# An antibody Fv against a Pseudonocardiaceae carrier domain

The surface this antibody covers is mostly helical, a patch of nonpolar side chains bordered by acidic and basic ones. It belongs to a carrier domain-containing protein from Pseudonocardiaceae. All structures and binding effects here are computed estimates, untested by experiment.

Target sequence: MPTPAFDSILLRHLRFAPDGQPLEPDASLRELGLDSMRSVELLFDLEDHYQVTLDEEALNAATFATPRSLYDAVLRAGGSESGALAS

Starting design: VH: EVQLLESGGGLVQPGGSLRLSCGASGFNFYFAEISWVRQAPQKGLEWVSGISGLLGITNYADSVKGRFTISRDNSRNTVYLQMNSLRAEDTAIYYCAKAMFDERTRRLLAGLGPWGQGTLVTVSS VL: DIVMTQSPDSLAVSLGERATINCKSSQSLFDSDYGKNALAWYQQKPGQPPKVLISWASLRLSGVPDRFSGSGSGTDFTLTINSLQAEDVAVYFCQQTVSFPITFGQGTRLEIK

A model of the two together, with the target as the first chain:
Amino acid sequence: MPTPAFDSILLRHLRFAPDGQPLEPDASLRELGLDSMRSVELLFDLEDHYQVTLDEEALNAATFATPRSLYDAVLRAGGSESGALAS
Amino acid sequence: EVQLLESGGGLVQPGGSLRLSCGASGFNFYFAEISWVRQAPQKGLEWVSGISGLLGITNYADSVKGRFTISRDNSRNTVYLQMNSLRAEDTAIYYCAKAMFDERTRRLLAGLGPWGQGTLVTVSS
Amino acid sequence: DIVMTQSPDSLAVSLGERATINCKSSQSLFDSDYGKNALAWYQQKPGQPPKVLISWASLRLSGVPDRFSGSGSGTDFTLTINSLQAEDVAVYFCQQTVSFPITFGQGTRLEIK
Repeated sequence: MPTPAFDSILLRHLRFAPDGQPLEPDASLRELGLDSMRSVELLFDLEDHYQVTLDEEALNAATFATPRSLYDAVLRAGGSESGALAS
Repeated sequence: EVQLLESGGGLVQPGGSLRLSCGASGFNFYFAEISWVRQAPQKGLEWVSGISGLLGITNYADSVKGRFTISRDNSRNTVYLQMNSLRAEDTAIYYCAKAMFDERTRRLLAGLGPWGQGTLVTVSS
Repeated sequence: DIVMTQSPDSLAVSLGERATINCKSSQSLFDSDYGKNALAWYQQKPGQPPKVLISWASLRLSGVPDRFSGSGSGTDFTLTINSLQAEDVAVYFCQQTVSFPITFGQGTRLEIK
């Protein structure tokens, strides 16, 4: 389940996300305005915050489809909220 | 050093096909977004198509949609533009160009650079 | 599609004088995610590919002489070349990257008067 900390990083990269409402974990990130160029920046921000590196297996369109799928990929790479850097 | 090199241009009859290649080196190809931009004689620049590295998303100008297909081969560091049903108005120099990214700040920059030297496509009877 | 319109289509400026090229877009180029205007300026000399000079409307790129500057916001943008040099003779293009399809201005030819 994505956390508020994760969502705050993600929201910086979504053009059409509504202000003041939680992200639905299964919402389409593409429909919320994530494009391919912004996704590279998002990846680096997540990797920096959680101190992980997503490998080639994780770097695909399915991973970036929803907040849940992207958060799960961060967790599978060894990220945790207790180990994350303050954003 | 970042380099892009186009190839595959030539003379073709209307209705024919060509495949252009854009060979890349000197940067992380896997994350890069590559675009094709064309310039007809005595005309301006027209963006034709682009392909992302990370998400694999393709985009096309309306003028080529359904006729051109962009693809990439990460093992060869190459982007392709398959051009079918060619028309006289497709005659142009075709450039490939990389979306700019500031390596130090790890942030996107608006615009395309570097560009290749281009390959000429002539569609004529 | 966002239409990019440059003015003038051509101009001639004396060496050492200021050249000013305008670019107008049919829609705002402000990208709220970056807090910047998604506009680039290019120089193209005969027989060469375009070379990017300015990103984000006003950010001069590494290796670009200080005499080049970009300004503007929203729908109205300006490229200024202070103290024109002979090597600045070229065609200049503006380009938006706020939405697909990516679009360019029609170009402005700059010559020495």

Numbering is sequential along each chain, with no antibody scheme applied. Each variant is made from the current lead and compared with it.

## CDR-H3 and the central helix

What does heavy-chain R107->T do to the interaction? It is predicted to hold, and the starting design remains the lead. Arginine lies against target E41 and forms a salt bridge with target D45, whereas threonine makes no lasting contact. That bridge seems dispensable in this design, perhaps because pairing charges barely repays the cost of taking them from water.

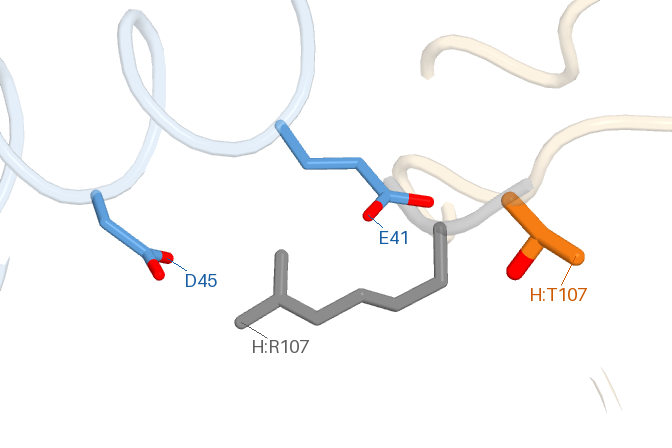
Heavy-chain R107->T beside target E41 and D45, with the old side chain gray, the new one orange and target residues blue. In every panel, a dashed line is a polar contact in that particular model; only those that persist from model to model count as bonds in the text.

How does heavy-chain L108->E fare? Predicted binding is about unchanged, so leucine stays. Both side chains rest on target M37, and the hydrogen bond to target E41 survives because it comes from the binder's backbone. Glutamate brings a like charge near E41, a cost that a new contact between heavy-chain F101 and target M37 may offset.

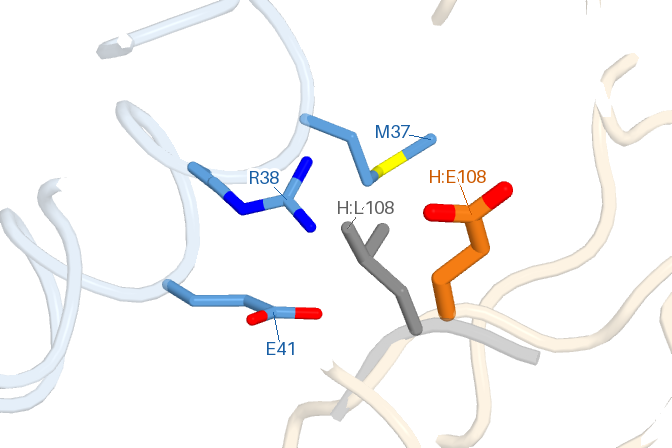
Heavy-chain L108->E with target M37, R38 and E41.

What follows from making heavy-chain F101->M and L108->Y together? Predicted binding is greatly enhanced, and this variant becomes the current lead. Tyrosine keeps the backbone hydrogen bond and spreads across target M37, V40 and E41, where leucine covered only M37. Methionine retains the contact with target F44 but gives up V40. Heavy-chain L55 also gains target N60, and heavy-chain I57 gains target S36. A broad ring and a flexible neighbor may share this surface well, though this variant alone cannot divide the credit.

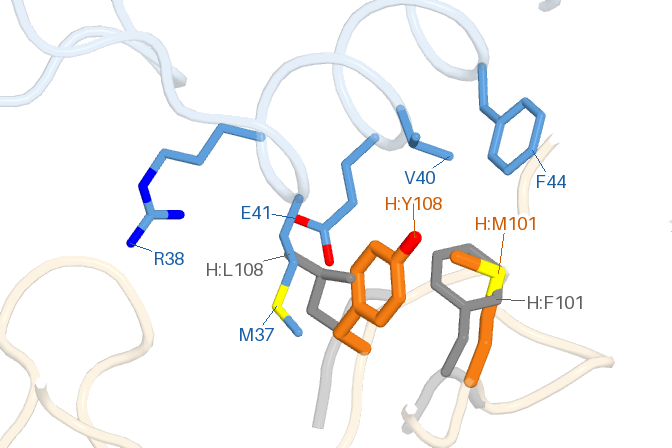
Heavy-chain F101->M and L108->Y with target M37, R38, V40, E41 and F44.

What does heavy-chain R107->K do to this lead? The modeled interaction loosens sharply, and arginine stays. Arginine contacts target E41 and pairs with target D45, but the lysine variant cannot be placed reliably on the target. Since lysine keeps the charge and threonine was tolerated earlier, the contacts leave this result unexplained.

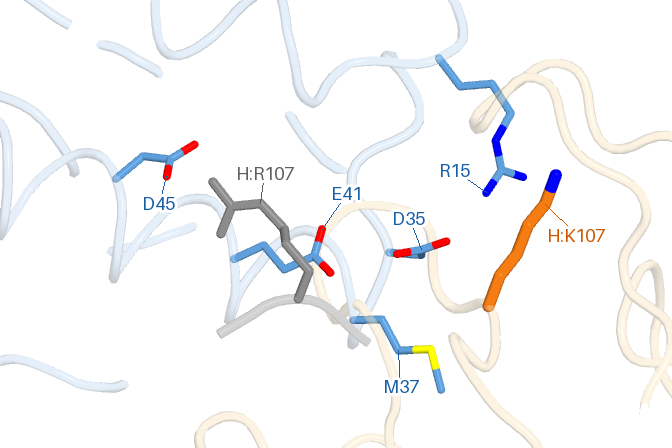
Heavy-chain R107->K overlaid on the lead's pose, with target R15, D35, M37, E41 and D45.

## CDR-H2 and CDR-H3 around the nonpolar patch

What if heavy-chain R107->K comes with heavy-chain S52->T? Predicted binding is impaired, and neither is kept. This time lysine reproduces arginine's contacts with target E41 and D45. Threonine presses against target S36, which serine only grazes, while heavy-chain I57 loses its contact there. The loss cannot be assigned to either replacement alone.

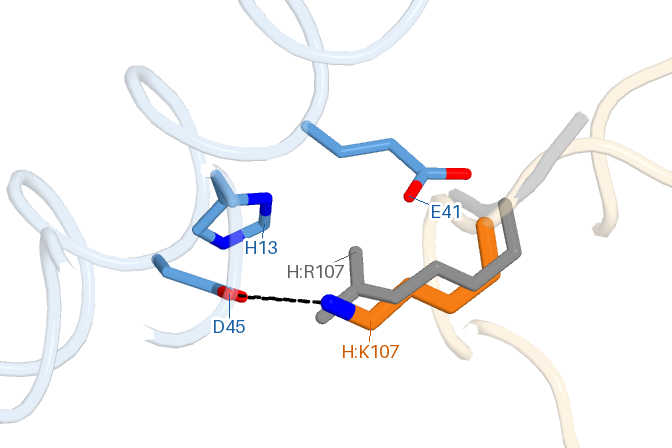
Heavy-chain R107->K with target H13, E41 and D45.

What is the consequence of heavy-chain M101->F, which restores the starting residue? Binding is predicted to be greatly reduced, so methionine stays. Methionine sits against target F44, while the phenylalanine variant yields no trustworthy arrangement. M101 therefore matters when heavy-chain Y108 is present. Phenylalanine was accommodated alongside L108, so a reasonable inference is that two rigid rings compete for room near target V40.

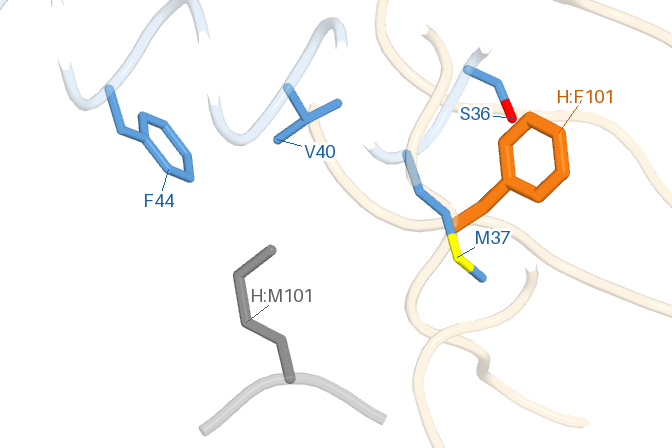
Heavy-chain M101->F overlaid on the lead's pose, with target S36, M37, V40 and F44.

How does the interaction respond to heavy-chain S52->H? It is predicted to loosen, and serine stays. Histidine turns a glancing touch on target S36 into close packing and a hydrogen bond to its backbone. Around it, however, heavy-chain L55 trades target N60 for S39, heavy-chain I57 trades target S36 for R30, and target V40 passes from heavy-chain Y108 to M101. The new bond may not be worth that rearrangement.

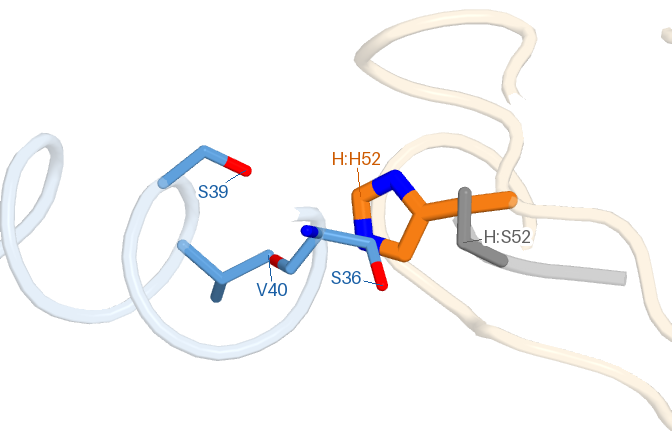
Heavy-chain S52->H with target S36, S39 and V40.

What would you expect from heavy-chain L54->R? Predicted binding is severely impaired, and the lead stands. Leucine nestles among target S39, V40, L59 and F64, and with arginine no dependable complex emerges. The likely difficulty is burying a long, charged side chain in a largely nonpolar site with no acidic partner.

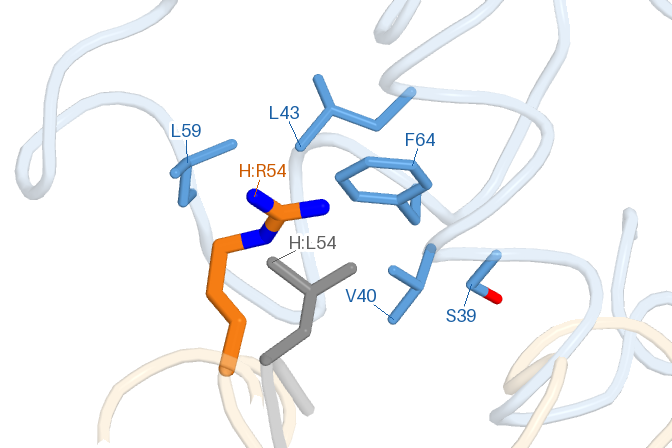
Heavy-chain L54->R overlaid on the lead's pose, with target S39, V40, L43, L59 and F64.

What comes of heavy-chain I57->Q? Computed binding is essentially unaltered, and isoleucine is retained. Its packing against target S36 dwindles to a brush with glutamine, and heavy-chain F31 loses target V40. Neither contact appears to carry much weight.

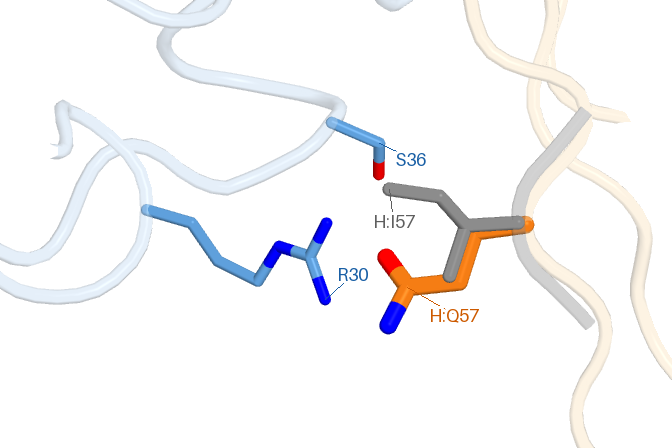
Heavy-chain I57->Q with target R30 and S36.

## Across the heavy-chain and light-chain loops

What do heavy-chain Y30->K and R106->G do together? They loosen the modeled interaction, and both are set aside. Lysine keeps tyrosine's contacts with target E56 and L59 and adds a salt bridge to E56. Glycine, having no side chain, gives up arginine's packing on target F44 and its bridge to target D48. Heavy-chain M101 also loses target F44, and heavy-chain Y108 loses target V40. Uncovering the patch plausibly outweighs the new charge pair, although the replacements are not tested separately.

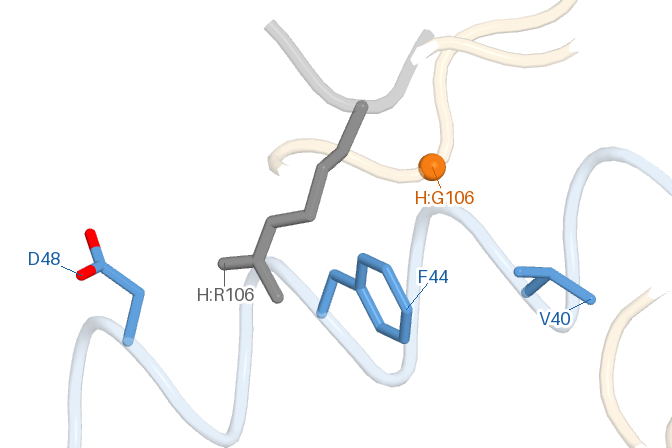
Heavy-chain R106->G with target V40, F44 and D48.

How does heavy-chain S52->W turn out? Predicted binding is impaired, so serine stays. Tryptophan makes fuller contact with target S36, but heavy-chain I57 shifts from there to target R30, and heavy-chain L55 loses target N60. Every variant with a larger residue at position 52 falls behind, which suggests that bulk here disturbs the loop's fit.

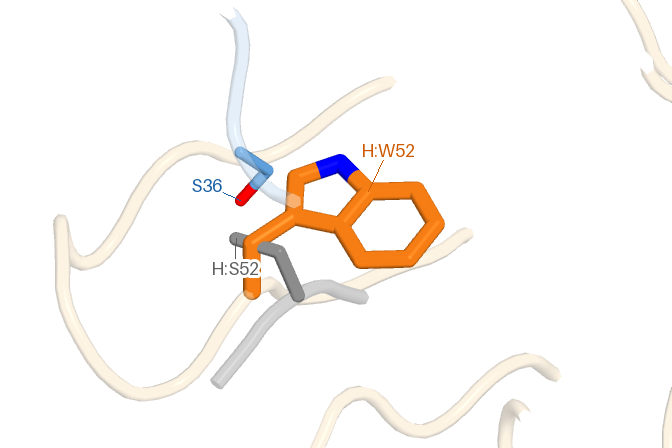
Heavy-chain S52->W with target S36.

What about heavy-chain I57->Q combined with light-chain Y34->W? Binding is expected to be roughly unaltered, and neither is carried forward. Glutamine replaces packing on target S36 with a hydrogen bond to its backbone. Tryptophan, like tyrosine, lies against target R38 and E41 and hydrogen-bonds to E41, and it also reaches target M37. The two aromatic donors seem to do much the same job.

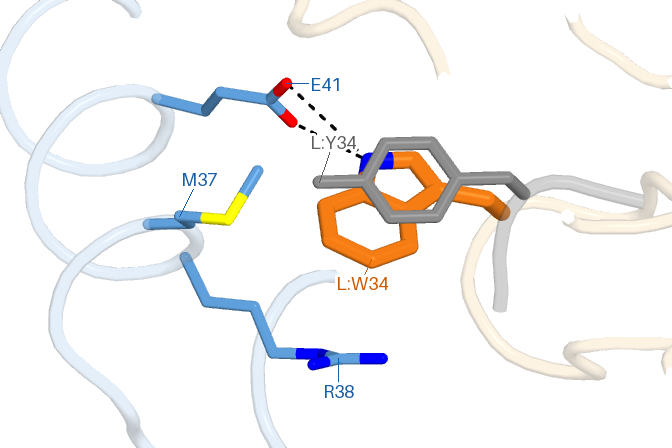
Light-chain Y34->W with target M37, R38 and E41.

What happens with heavy-chain F31->H and light-chain A57->T? The predicted interaction loosens greatly, and the lead is kept. Phenylalanine covers target V40, L43 and F44, while the alanine has no stable contact. The variant's placement is too uncertain to read. Putting a smaller, more polar ring on the nonpolar patch is the likelier cause, but an indirect effect of threonine cannot be excluded.

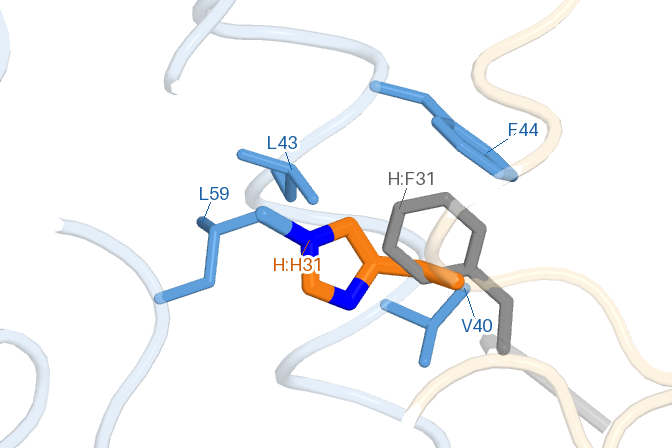
Heavy-chain F31->H with target V40, L43, F44 and L59.

## CDR-H1 and CDR-L1 at the charged borders

How does heavy-chain Y30->R fare? Predicted binding improves, and this variant becomes the current lead. Tyrosine simply rests against target E56 and L59. Arginine forms a salt bridge with E56, stays against L59 and hydrogen-bonds to its backbone, while heavy-chain F31 loses target V40. A long side chain with a positive tip seems to suit this meeting of acidic and nonpolar surface. Lysine made the same bridge earlier, where heavy-chain R106->G may have masked a benefit.

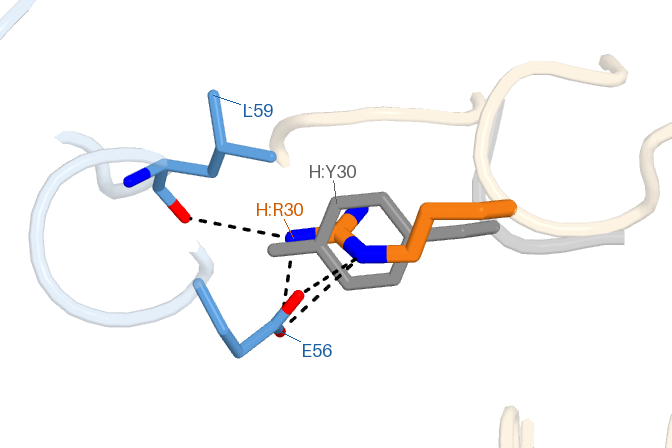
Heavy-chain Y30->R with target E56 and L59.

What is the consequence of light-chain D33->L? Predicted binding is enhanced, and the replacement joins the lead. Aspartate forms a salt bridge with target R15 but also sits near the like charge of target D35. Leucine gives up the bridge and settles against target H13, L14, R15 and R38. Broader packing and relief from repulsion probably outweigh the losses, which include the hydrogen bond from heavy-chain R30 to target L59.

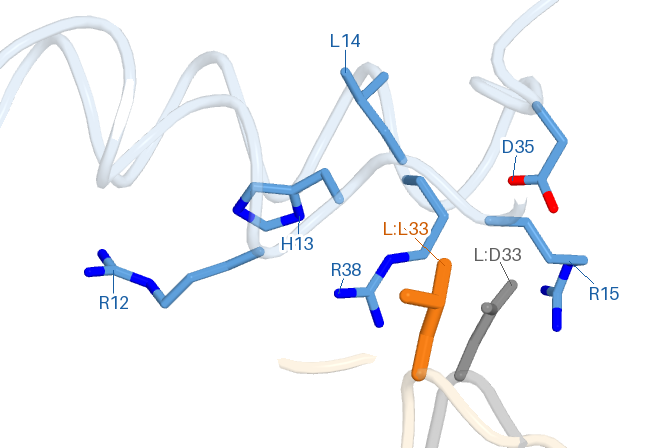
Light-chain D33->L with target H13, L14, R15, D35 and R38.

## The whole interface

The best design overall carries heavy-chain Y30->R, F101->M and L108->Y with light-chain D33->L, and it is predicted to bind far better than the start.

Final design: VH: EVQLLESGGGLVQPGGSLRLSCGASGFNFRFAEISWVRQAPQKGLEWVSGISGLLGITNYADSVKGRFTISRDNSRNTVYLQMNSLRAEDTAIYYCAKAMMDERTRRYLAGLGPWGQGTLVTVSS VL: DIVMTQSPDSLAVSLGERATINCKSSQSLFDSLYGKNALAWYQQKPGQPPKVLISWASLRLSGVPDRFSGSGSGTDFTLTINSLQAEDVAVYFCQQTVSFPITFGQGTRLEIK

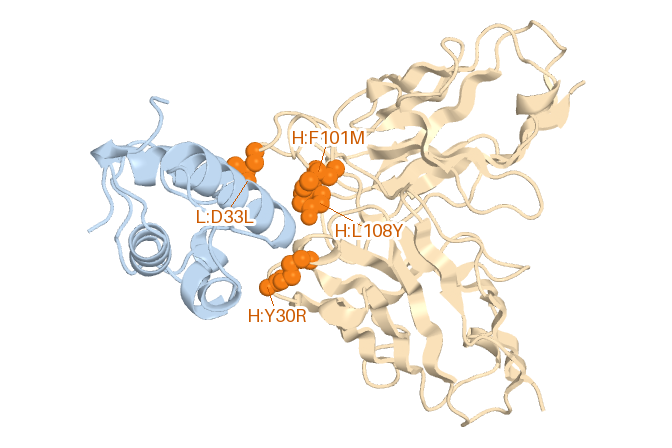
The final complex, with the target pale blue, the binder pale orange and side chains that differ from the start as orange spheres.

So what does this target want from a binder? At the center, the predictions favor nonpolar cover: heavy-chain F31 and L54 over the target's V40, L43, F44, L59 and F64, flexible heavy-chain M101 on target F44, and broad heavy-chain Y108 across target M37, V40 and E41.

At the acidic borders they favor heavy-chain R30 facing target E56 and, less certainly, heavy-chain R106 facing target D48. Heavy-chain R107 pairs with target E41 and D45, though the evidence for needing it is mixed. On the light chain, they favor leucine over aspartate at 33 and accept an aromatic hydrogen-bond donor at 34.

On the heavy chain, they argue against bulk at 52, arginine at 54, lysine at 107, phenylalanine at 101 alongside Y108, and probably a polar ring at 31 or glycine at 106. An added hydrogen bond or salt bridge appears worth having only when the surrounding packing largely survives.